Biochemist: The starting design is a 94-residue minibinder against an archaeal DUF5611 domain-containing protein.

Target sequence: MQIQPIKRGHGKNLEGDGLRRILADVFGEEHVGESSGKYEVFYGALNPLRTWLEGKGLAVETIMKKDVDEEVARDTIKKYNQFLDRATGYTAKERIKRARKGG

Starting binder: HLTEKEIRRTAILAGFELQAALEQSSTDEIFERLITEVLKGYAPVVVERILEEFQAARQRMKEEAGGDPTEDEELYINLYKKVIAILQKYLASQ

Computed backbone of the complex, before any changes:
Amino acid sequence: MQIQPIKRGHGKNLEGDGLRRILADVFGEEHVGESSGKYEVFYGALNPLRTWLEGKGLAVETIMKKDVDEEVARDTIKKYNQFLDRATGYTAKERIKRARKGG
Amino acid sequence: HLTEKEIRRTAILAGFELQAALEQSSTDEIFERLITEVLKGYAPVVVERILEEFQAARQRMKEEAGGDPTEDEELYINLYKKVIAILQKYLASQ
């Protein structure tokens, strides 16, 4: 499990149905479910992505299928990064930069 | 024996796990530890492919930055240098 920081002022976009809408936009509504008060996505190599609001951050857990086609793997990772970019307000590069600064 | 297709797709998924490790790592010690744990899950031939991909990516970053990289460009060029060193150290120990 990871807790991803959410950019200041961005968290309001996730409140209510906001997190679900981002997941649906990125992965497709038919791939998004809720289980035990958390969201689950079964898409491409994600089996599953689990995500929920945790305090002031975004909790993320991933289980990846290893035996998918190369194109499926690339698409999955692209969509995952699109989701995190929208949900947190940070790009992948910014998330790495923040990790190194905010020890 | 893994086929070339299997190596490529597995290296892509391993690269995803390495990116996740980078996003969680605040110090070089934590960084090396997390990366080493990811690499233990993969055959050396996959790790060799991951190394090649990081080397190519770092070279592209250097070419795009030119002779006067920004602070962010320098950060990533140096960060990838550290990843490459860890991968090389890991392979040498196999």

How does it sit?

Structural biologist: Its first helix lies across target Glu70, Ile77 and Tyr80 and reaches Arg95, while its fourth meets target Lys93, Ile96 and Lys97. The structures are computed, and every effect on binding is a model's judgement of the interface rather than a measurement.

Biochemist: The first trial puts glutamine in place of Ile12 and serine in place of Gln19. What happens?

Structural biologist: Predicted binding is greatly reduced. Ile12 rests against target Glu70, Ala73 and Arg74, while Gln19 grazes target Ala92 and Ile96. The variant cannot be placed reliably. Losing a nonpolar contact may matter, but either edit could be responsible.

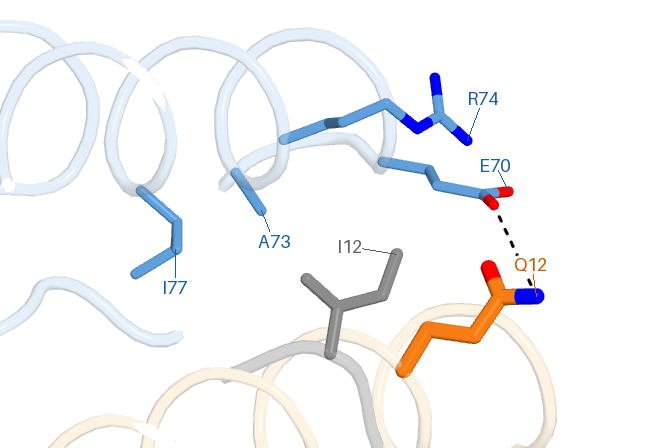
Glutamine in place of Ile12 near target Glu70, Ala73 and Arg74, with the old side chain gray, the new orange and the target's residues blue. The close-ups each come from a single predicted structure, whose polar contacts are dashed; the discussion ignores those that don't recur across predictions.

Biochemist: What about tryptophan in place of both Phe16 and Glu17?

Structural biologist: The pair is predicted to impair binding severely. Phe16 nestles among target Thr62, Met64, Ile77 and Tyr80, and Glu17 forms a salt bridge with target Lys66. No dependable arrangement emerges afterwards, perhaps because adjacent bulky rings crowd this surface.

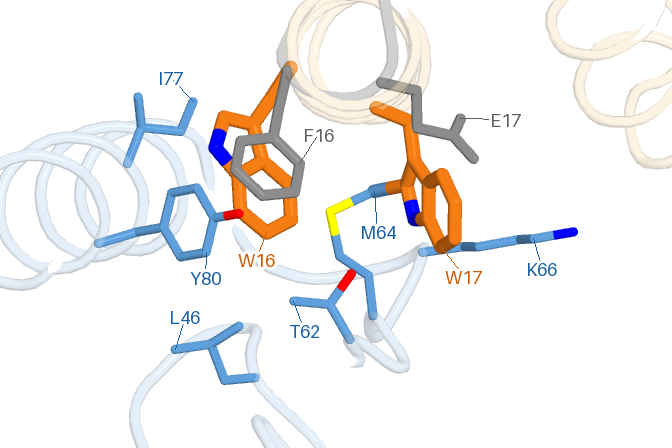
Tryptophan in place of Phe16 and Glu17, with target Met64, Lys66, Ile77 and Tyr80.

Biochemist: And phenylalanine in place of Glu23?

Structural biologist: Predicted affinity is far lower. Glu23 hydrogen-bonds to target Gln4, touches target Ile96 and forms a salt bridge with target Arg95. A phenyl ring supplies neither polar interaction, which may be why the binder's position becomes uncertain.

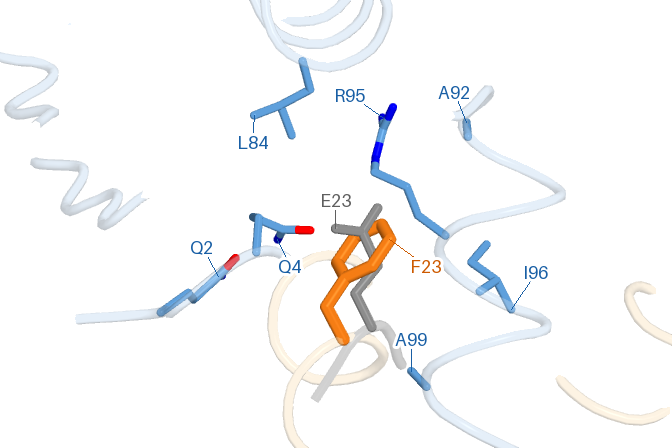
Phenylalanine in place of Glu23, near target Gln4, Arg95 and Ile96.

Biochemist: Next come tryptophan in place of Thr27 and tyrosine in place of Leu79.

Structural biologist: That variant underperforms badly in silico. Thr27, in a loop, makes a backbone hydrogen bond to target Arg100, and Leu79 brushes target Ile96 and Arg100. The larger replacements may not fit, but with no trustworthy model of the complex, neither can be singled out.

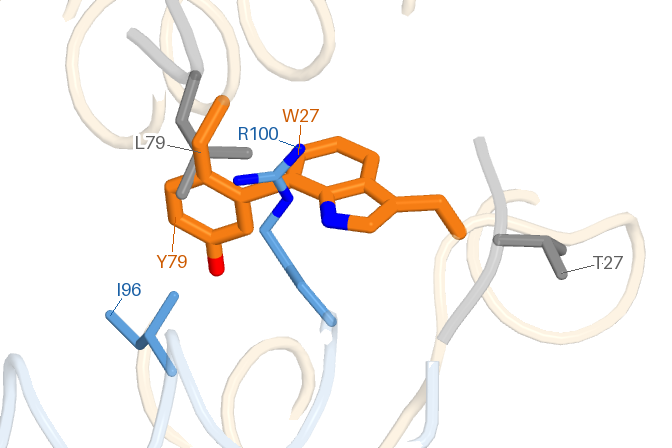
Tyrosine in place of Leu79 and tryptophan in place of Thr27, beside target Ile96 and Arg100.

Biochemist: How does lysine in place of Tyr76 fare?

Structural biologist: Predicted binding is reduced. The tyrosine lies against target Lys93 and Ile96 and hydrogen-bonds to the former's backbone. Lysine finds no lasting contact, and binder Asp72 stops packing against target Lys97. A positive charge probably suits this lysine-rich patch less than a ring does.

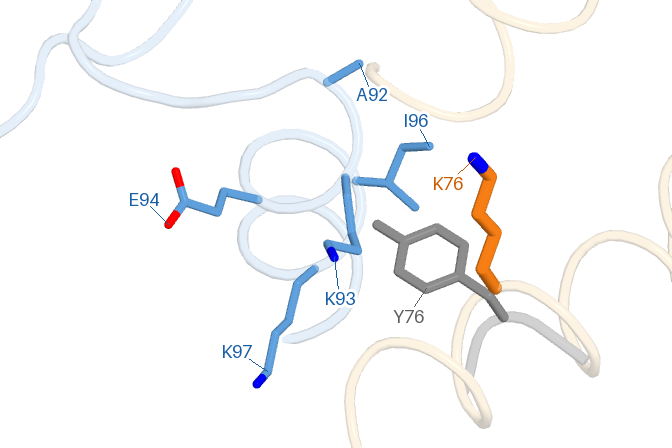
Lysine in place of Tyr76, with target Lys93, Ile96 and Lys97.

Biochemist: And leucine in place of Ile12?

Structural biologist: Predicted binding is essentially unchanged. Leucine keeps target Ala73 and Arg74 and trades Glu70 for Ile77, while binder Leu79 settles against target Arg100. A similar nonpolar side chain seems to serve equally, and the edit is not kept.

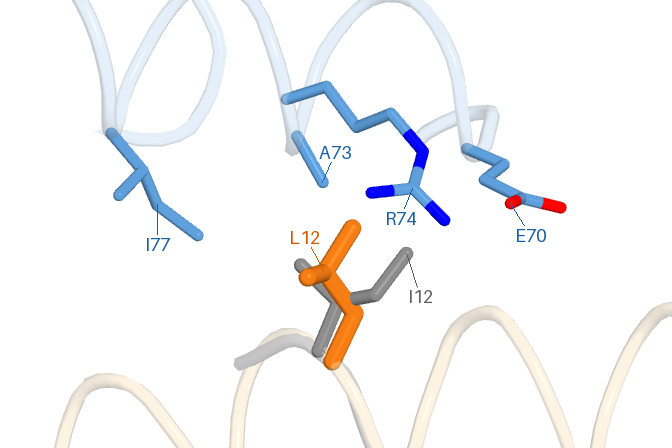
Leucine in place of Ile12, among target Glu70, Ala73, Arg74 and Ile77.

Biochemist: What does aspartate in place of Glu23 do?

Structural biologist: It is predicted to impair binding. The charge stays, yet the complex can no longer be modelled with confidence. Aspartate is one carbon shorter, so reaching target Arg95 and Gln4 plausibly takes glutamate's length.

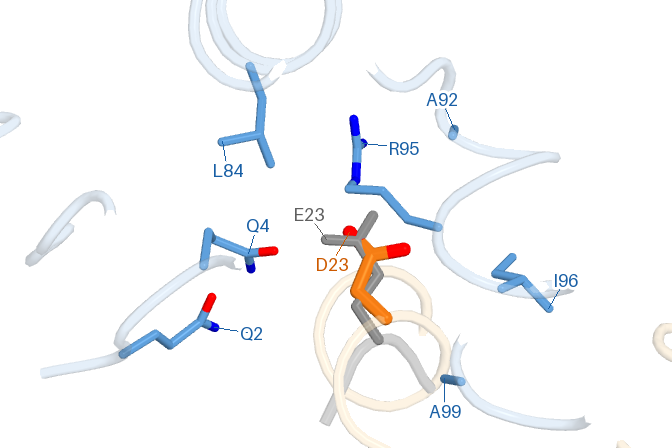
Aspartate in place of Glu23, near target Gln4, Arg95 and Ile96.

Biochemist: Next is phenylalanine in place of Leu75.

Structural biologist: Predicted affinity is higher, making this the running best. Leucine touches target Lys97, whereas the ring also reaches target Arg100. The long carbon stems of those residues may offer a good bed for a flat ring. Binder Ala20 also gains a backbone hydrogen bond to target Gln2.

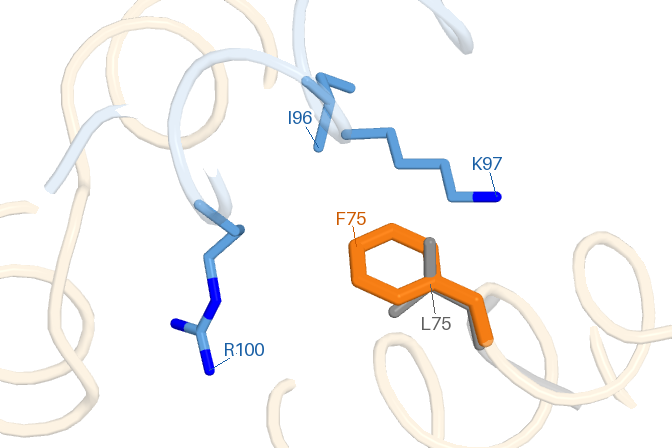
Phenylalanine in place of Leu75, beside target Ile96, Lys97 and Arg100.

Biochemist: On that background, what about arginine in place of Gln24?

Structural biologist: Predicted affinity is about the same, so glutamine stays. Both side chains lean on target Gln2, and the added charge finds no evident partner.

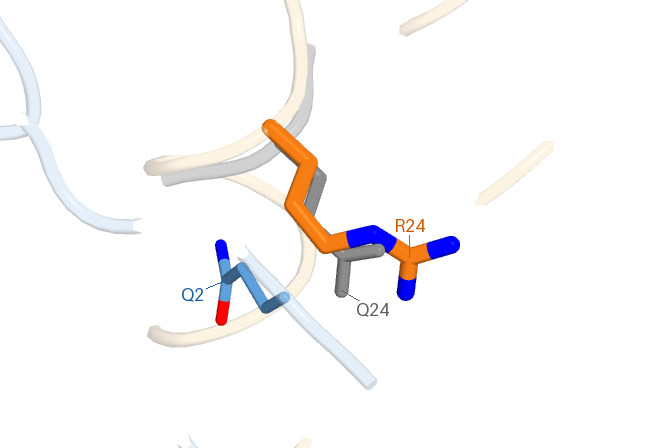
Arginine in place of Gln24, next to target Gln2.

Biochemist: And asparagine in place of Ile12?

Structural biologist: It underperforms the running best in silico. Asparagine hydrogen-bonds to target Glu70 but gives up isoleucine's packing against target Glu70, Ala73 and Arg74. The polar bond apparently fails to repay the lost nonpolar contact.

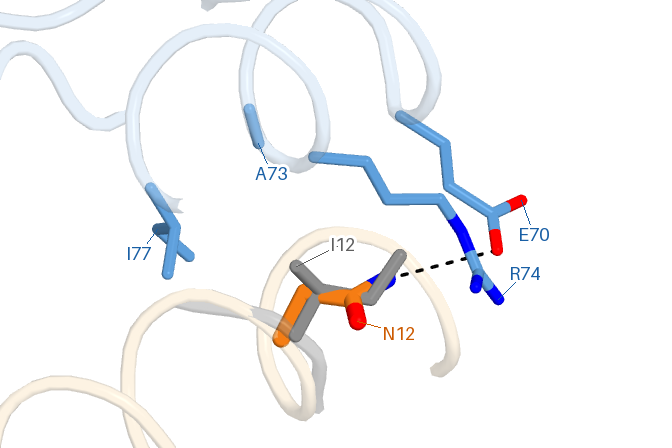
Asparagine in place of Ile12, with target Glu70, Ala73 and Arg74.

Biochemist: What comes of tyrosine in place of Glu23 with threonine in place of Gln24?

Structural biologist: Predicted binding is sharply reduced. Tyrosine touches target Gln4, Arg95 and Ile96 without glutamate's salt bridge or hydrogen bond, while threonine still meets target Gln2. Binder Gln19 also loses a hydrogen bond to target Asn81. The earlier single edits make losing Glu23 the likelier cause, though threonine may contribute.

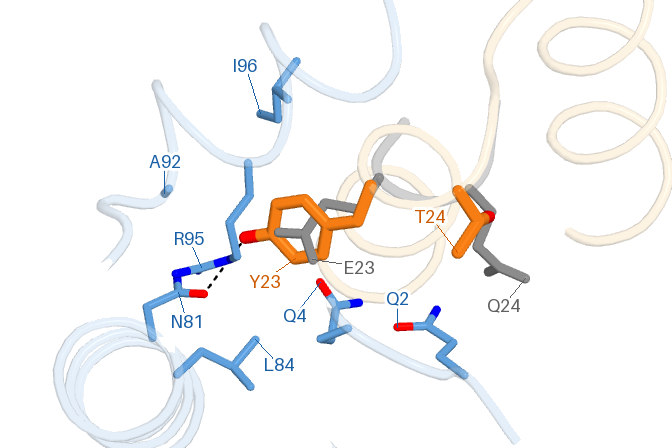
Tyrosine in place of Glu23 and threonine in place of Gln24, near target Gln2, Gln4, Asn81 and Arg95.

Biochemist: How about leucine in place of Phe16?

Structural biologist: Predicted binding holds level, and phenylalanine is retained. Leucine contacts the same target residues, Met64, Ile77 and Tyr80, suggesting this hydrophobic patch does not require a ring. Binder Arg9 gains a hydrogen bond to the backbone of target Val68, while binder Ala20 loses its bond to target Gln2.

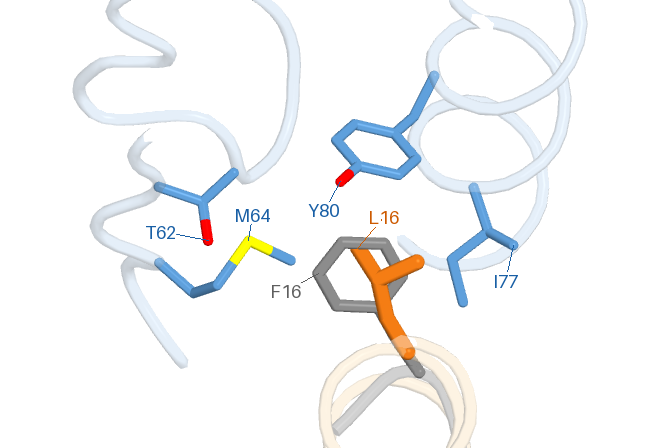
Leucine in place of Phe16, among target Met64, Ile77 and Tyr80.

Biochemist: And isoleucine in place of Ala20?

Structural biologist: This edit is predicted to improve binding and joins the running best. Alanine's backbone bond to target Gln2 gives way to packing against target Thr62 and Tyr80, probably because isoleucine fills space a methyl group cannot. Binder Arg9, Leu13 and Glu17 gain contacts with target Asp69, Val68 and Met64, respectively. Meanwhile, binder Ile12 leaves target Ala73, and binder Glu23 loses its hydrogen bond to target Gln4.

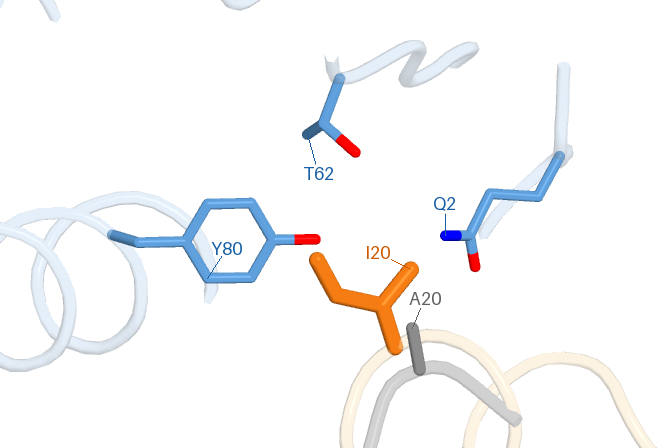
Isoleucine in place of Ala20, with target Gln2, Thr62 and Tyr80.

Biochemist: Next come methionine in place of Phe31 and phenylalanine in place of Tyr76.

Structural biologist: Together they outperform the running best in silico, and both are carried forward. Binder position 31 only skims target Arg100 with either residue. Phe76 keeps the ring against target Lys93 and Ile96 without tyrosine's hydrogen bond, so that bond looks dispensable. Binder Glu23 loses touch with target Ile96. These contacts don't explain the gain, and neither edit can claim it alone.

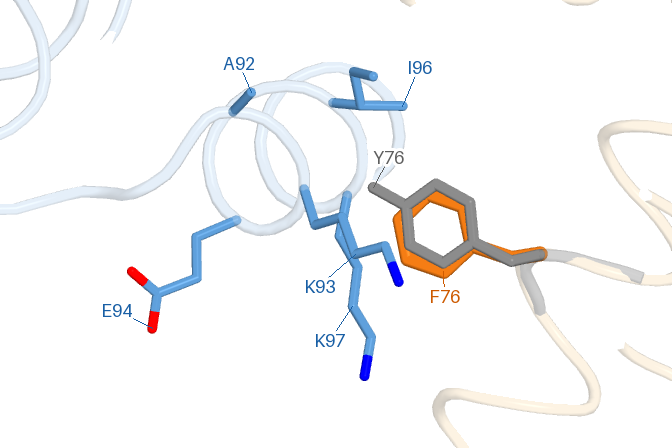
Phenylalanine in place of Tyr76, beside target Lys93, Ile96 and Lys97.

Biochemist: What about serine in place of Phe16 with valine in place of Asp72?

Structural biologist: Predicted affinity is lower. Serine keeps target Ile77 but loses Met64 and Tyr80, and valine touches target Lys97 without aspartate's salt bridge. Binder Glu71 takes up that bridge, binder Ile12 regains target Ala73, and binder Glu23 hydrogen-bonds to target Tyr80. Uncovering the hydrophobic patch may outweigh those gains, though the edits are not separated here.

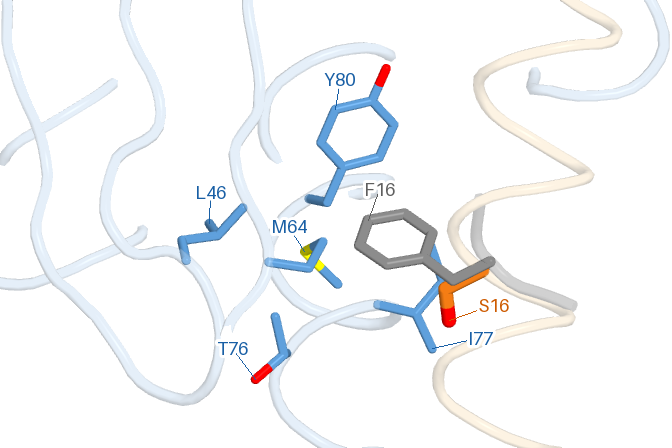
Serine in place of Phe16, near target Met64, Ile77 and Tyr80.

Biochemist: And lysine in place of Glu23?

Structural biologist: It is predicted to impair binding greatly. Lysine lies along target Ala92, Arg95 and Ile96, but puts a positive charge beside the arginine where there was a salt bridge, presumably turning attraction into repulsion. The hydrogen bond from binder Gln19 to target Asn81 also disappears.

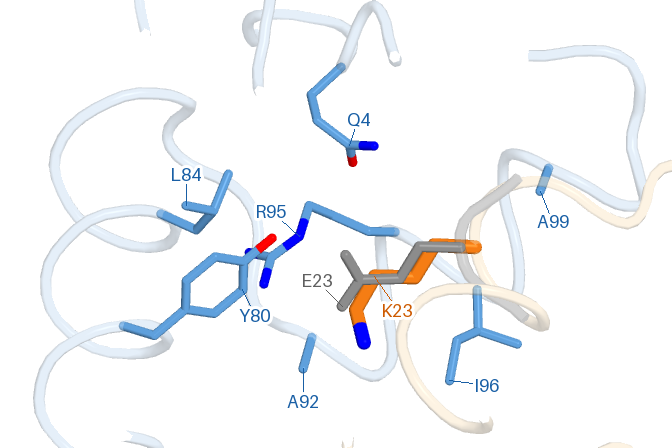
Lysine in place of Glu23, with target Ala92, Arg95 and Ile96.

Biochemist: How do valine in place of Ile12 and aspartate in place of Tyr42 fare?

Structural biologist: They roughly match the running best in silico, and neither is kept. Valine holds target Glu70 and Arg74 and adds Ala73, while aspartate loses tyrosine's contact with target Lys66. Both edits may be tolerated, or their effects may cancel.

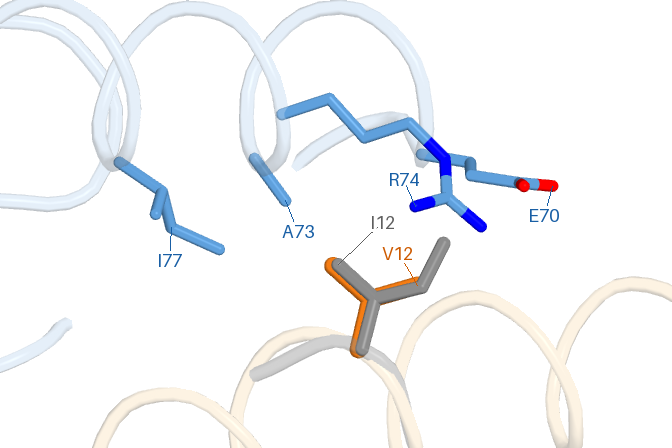
Valine in place of Ile12, beside target Glu70, Ala73 and Arg74.

Biochemist: What does glutamine in place of Asp72 do?

Structural biologist: Predicted binding is about unchanged, so aspartate stays. The salt bridge to target Lys97 gives way to glancing contact with target Lys93 and Lys97. That bridge seems to add little, as is common when water competes for surface charges.

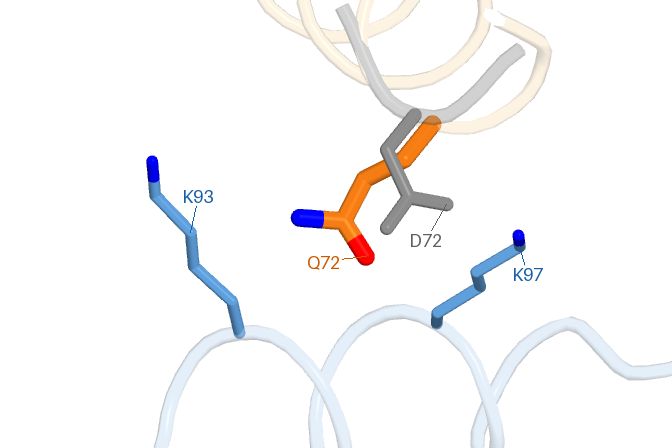
Glutamine in place of Asp72, near target Lys93 and Lys97.

Biochemist: And valine in place of Leu22?

Structural biologist: Predicted affinity is lower. Both residues touch target Ile96, but binder Glu23 shifts its packing from target Arg95 to Ile96, and binder Phe76 picks up target Lys97. Valine is shorter and less favorable in helices, so it may disturb the local fit, though the contacts don't settle this.

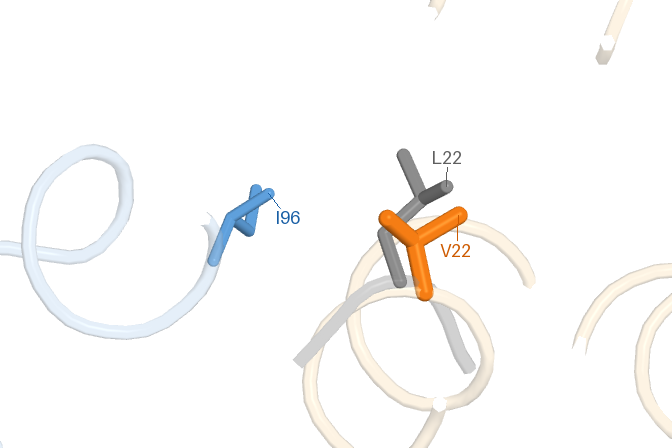
Valine in place of Leu22, next to target Ile96.

Biochemist: Which design comes out best overall?

Structural biologist: The one with isoleucine in place of Ala20, methionine in place of Phe31, and phenylalanine in place of both Leu75 and Tyr76. Its predicted binding is far better than the starting design's, and its interface is modelled with confidence.

Its sequence: HLTEKEIRRTAILAGFELQIALEQSSTDEIMERLITEVLKGYAPVVVERILEEFQAARQRMKEEAGGDPTEDEEFFINLYKKVIAILQKYLASQ

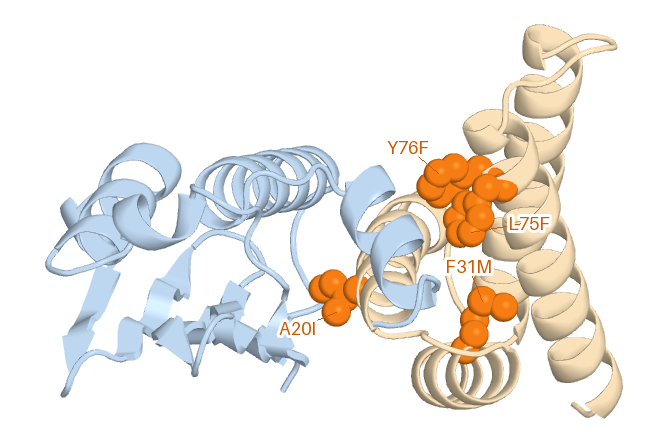
The whole final complex, with the target pale blue, the binder pale orange and side chains that differ from the start as orange spheres.

Biochemist: So what does this target want from a binder?

Structural biologist: The predictions favor a nonpolar face on the binder's first helix. That means a branched aliphatic residue at 12 against target Glu70 to Arg74, phenylalanine or leucine at 16 against target Met64, Ile77 and Tyr80, isoleucine at 20 against target Thr62 and Tyr80, and leucine at 22 against target Ile96. At binder position 23 they favor glutamate, whose charge and length both appear to suit target Arg95. On the fourth helix, they favor aromatic rings at 75 and 76, lying along target Lys93, Ile96, Lys97 and Arg100. Binder positions 24 and 72 look more forgiving.

They disfavor every replacement tried for Glu23, a polar residue at 12, valine at 22 and lysine at 76. Serine at 16, tryptophans at 16 and 17, and bulky rings at 27 and 79 also look risky, although that evidence comes only from paired edits.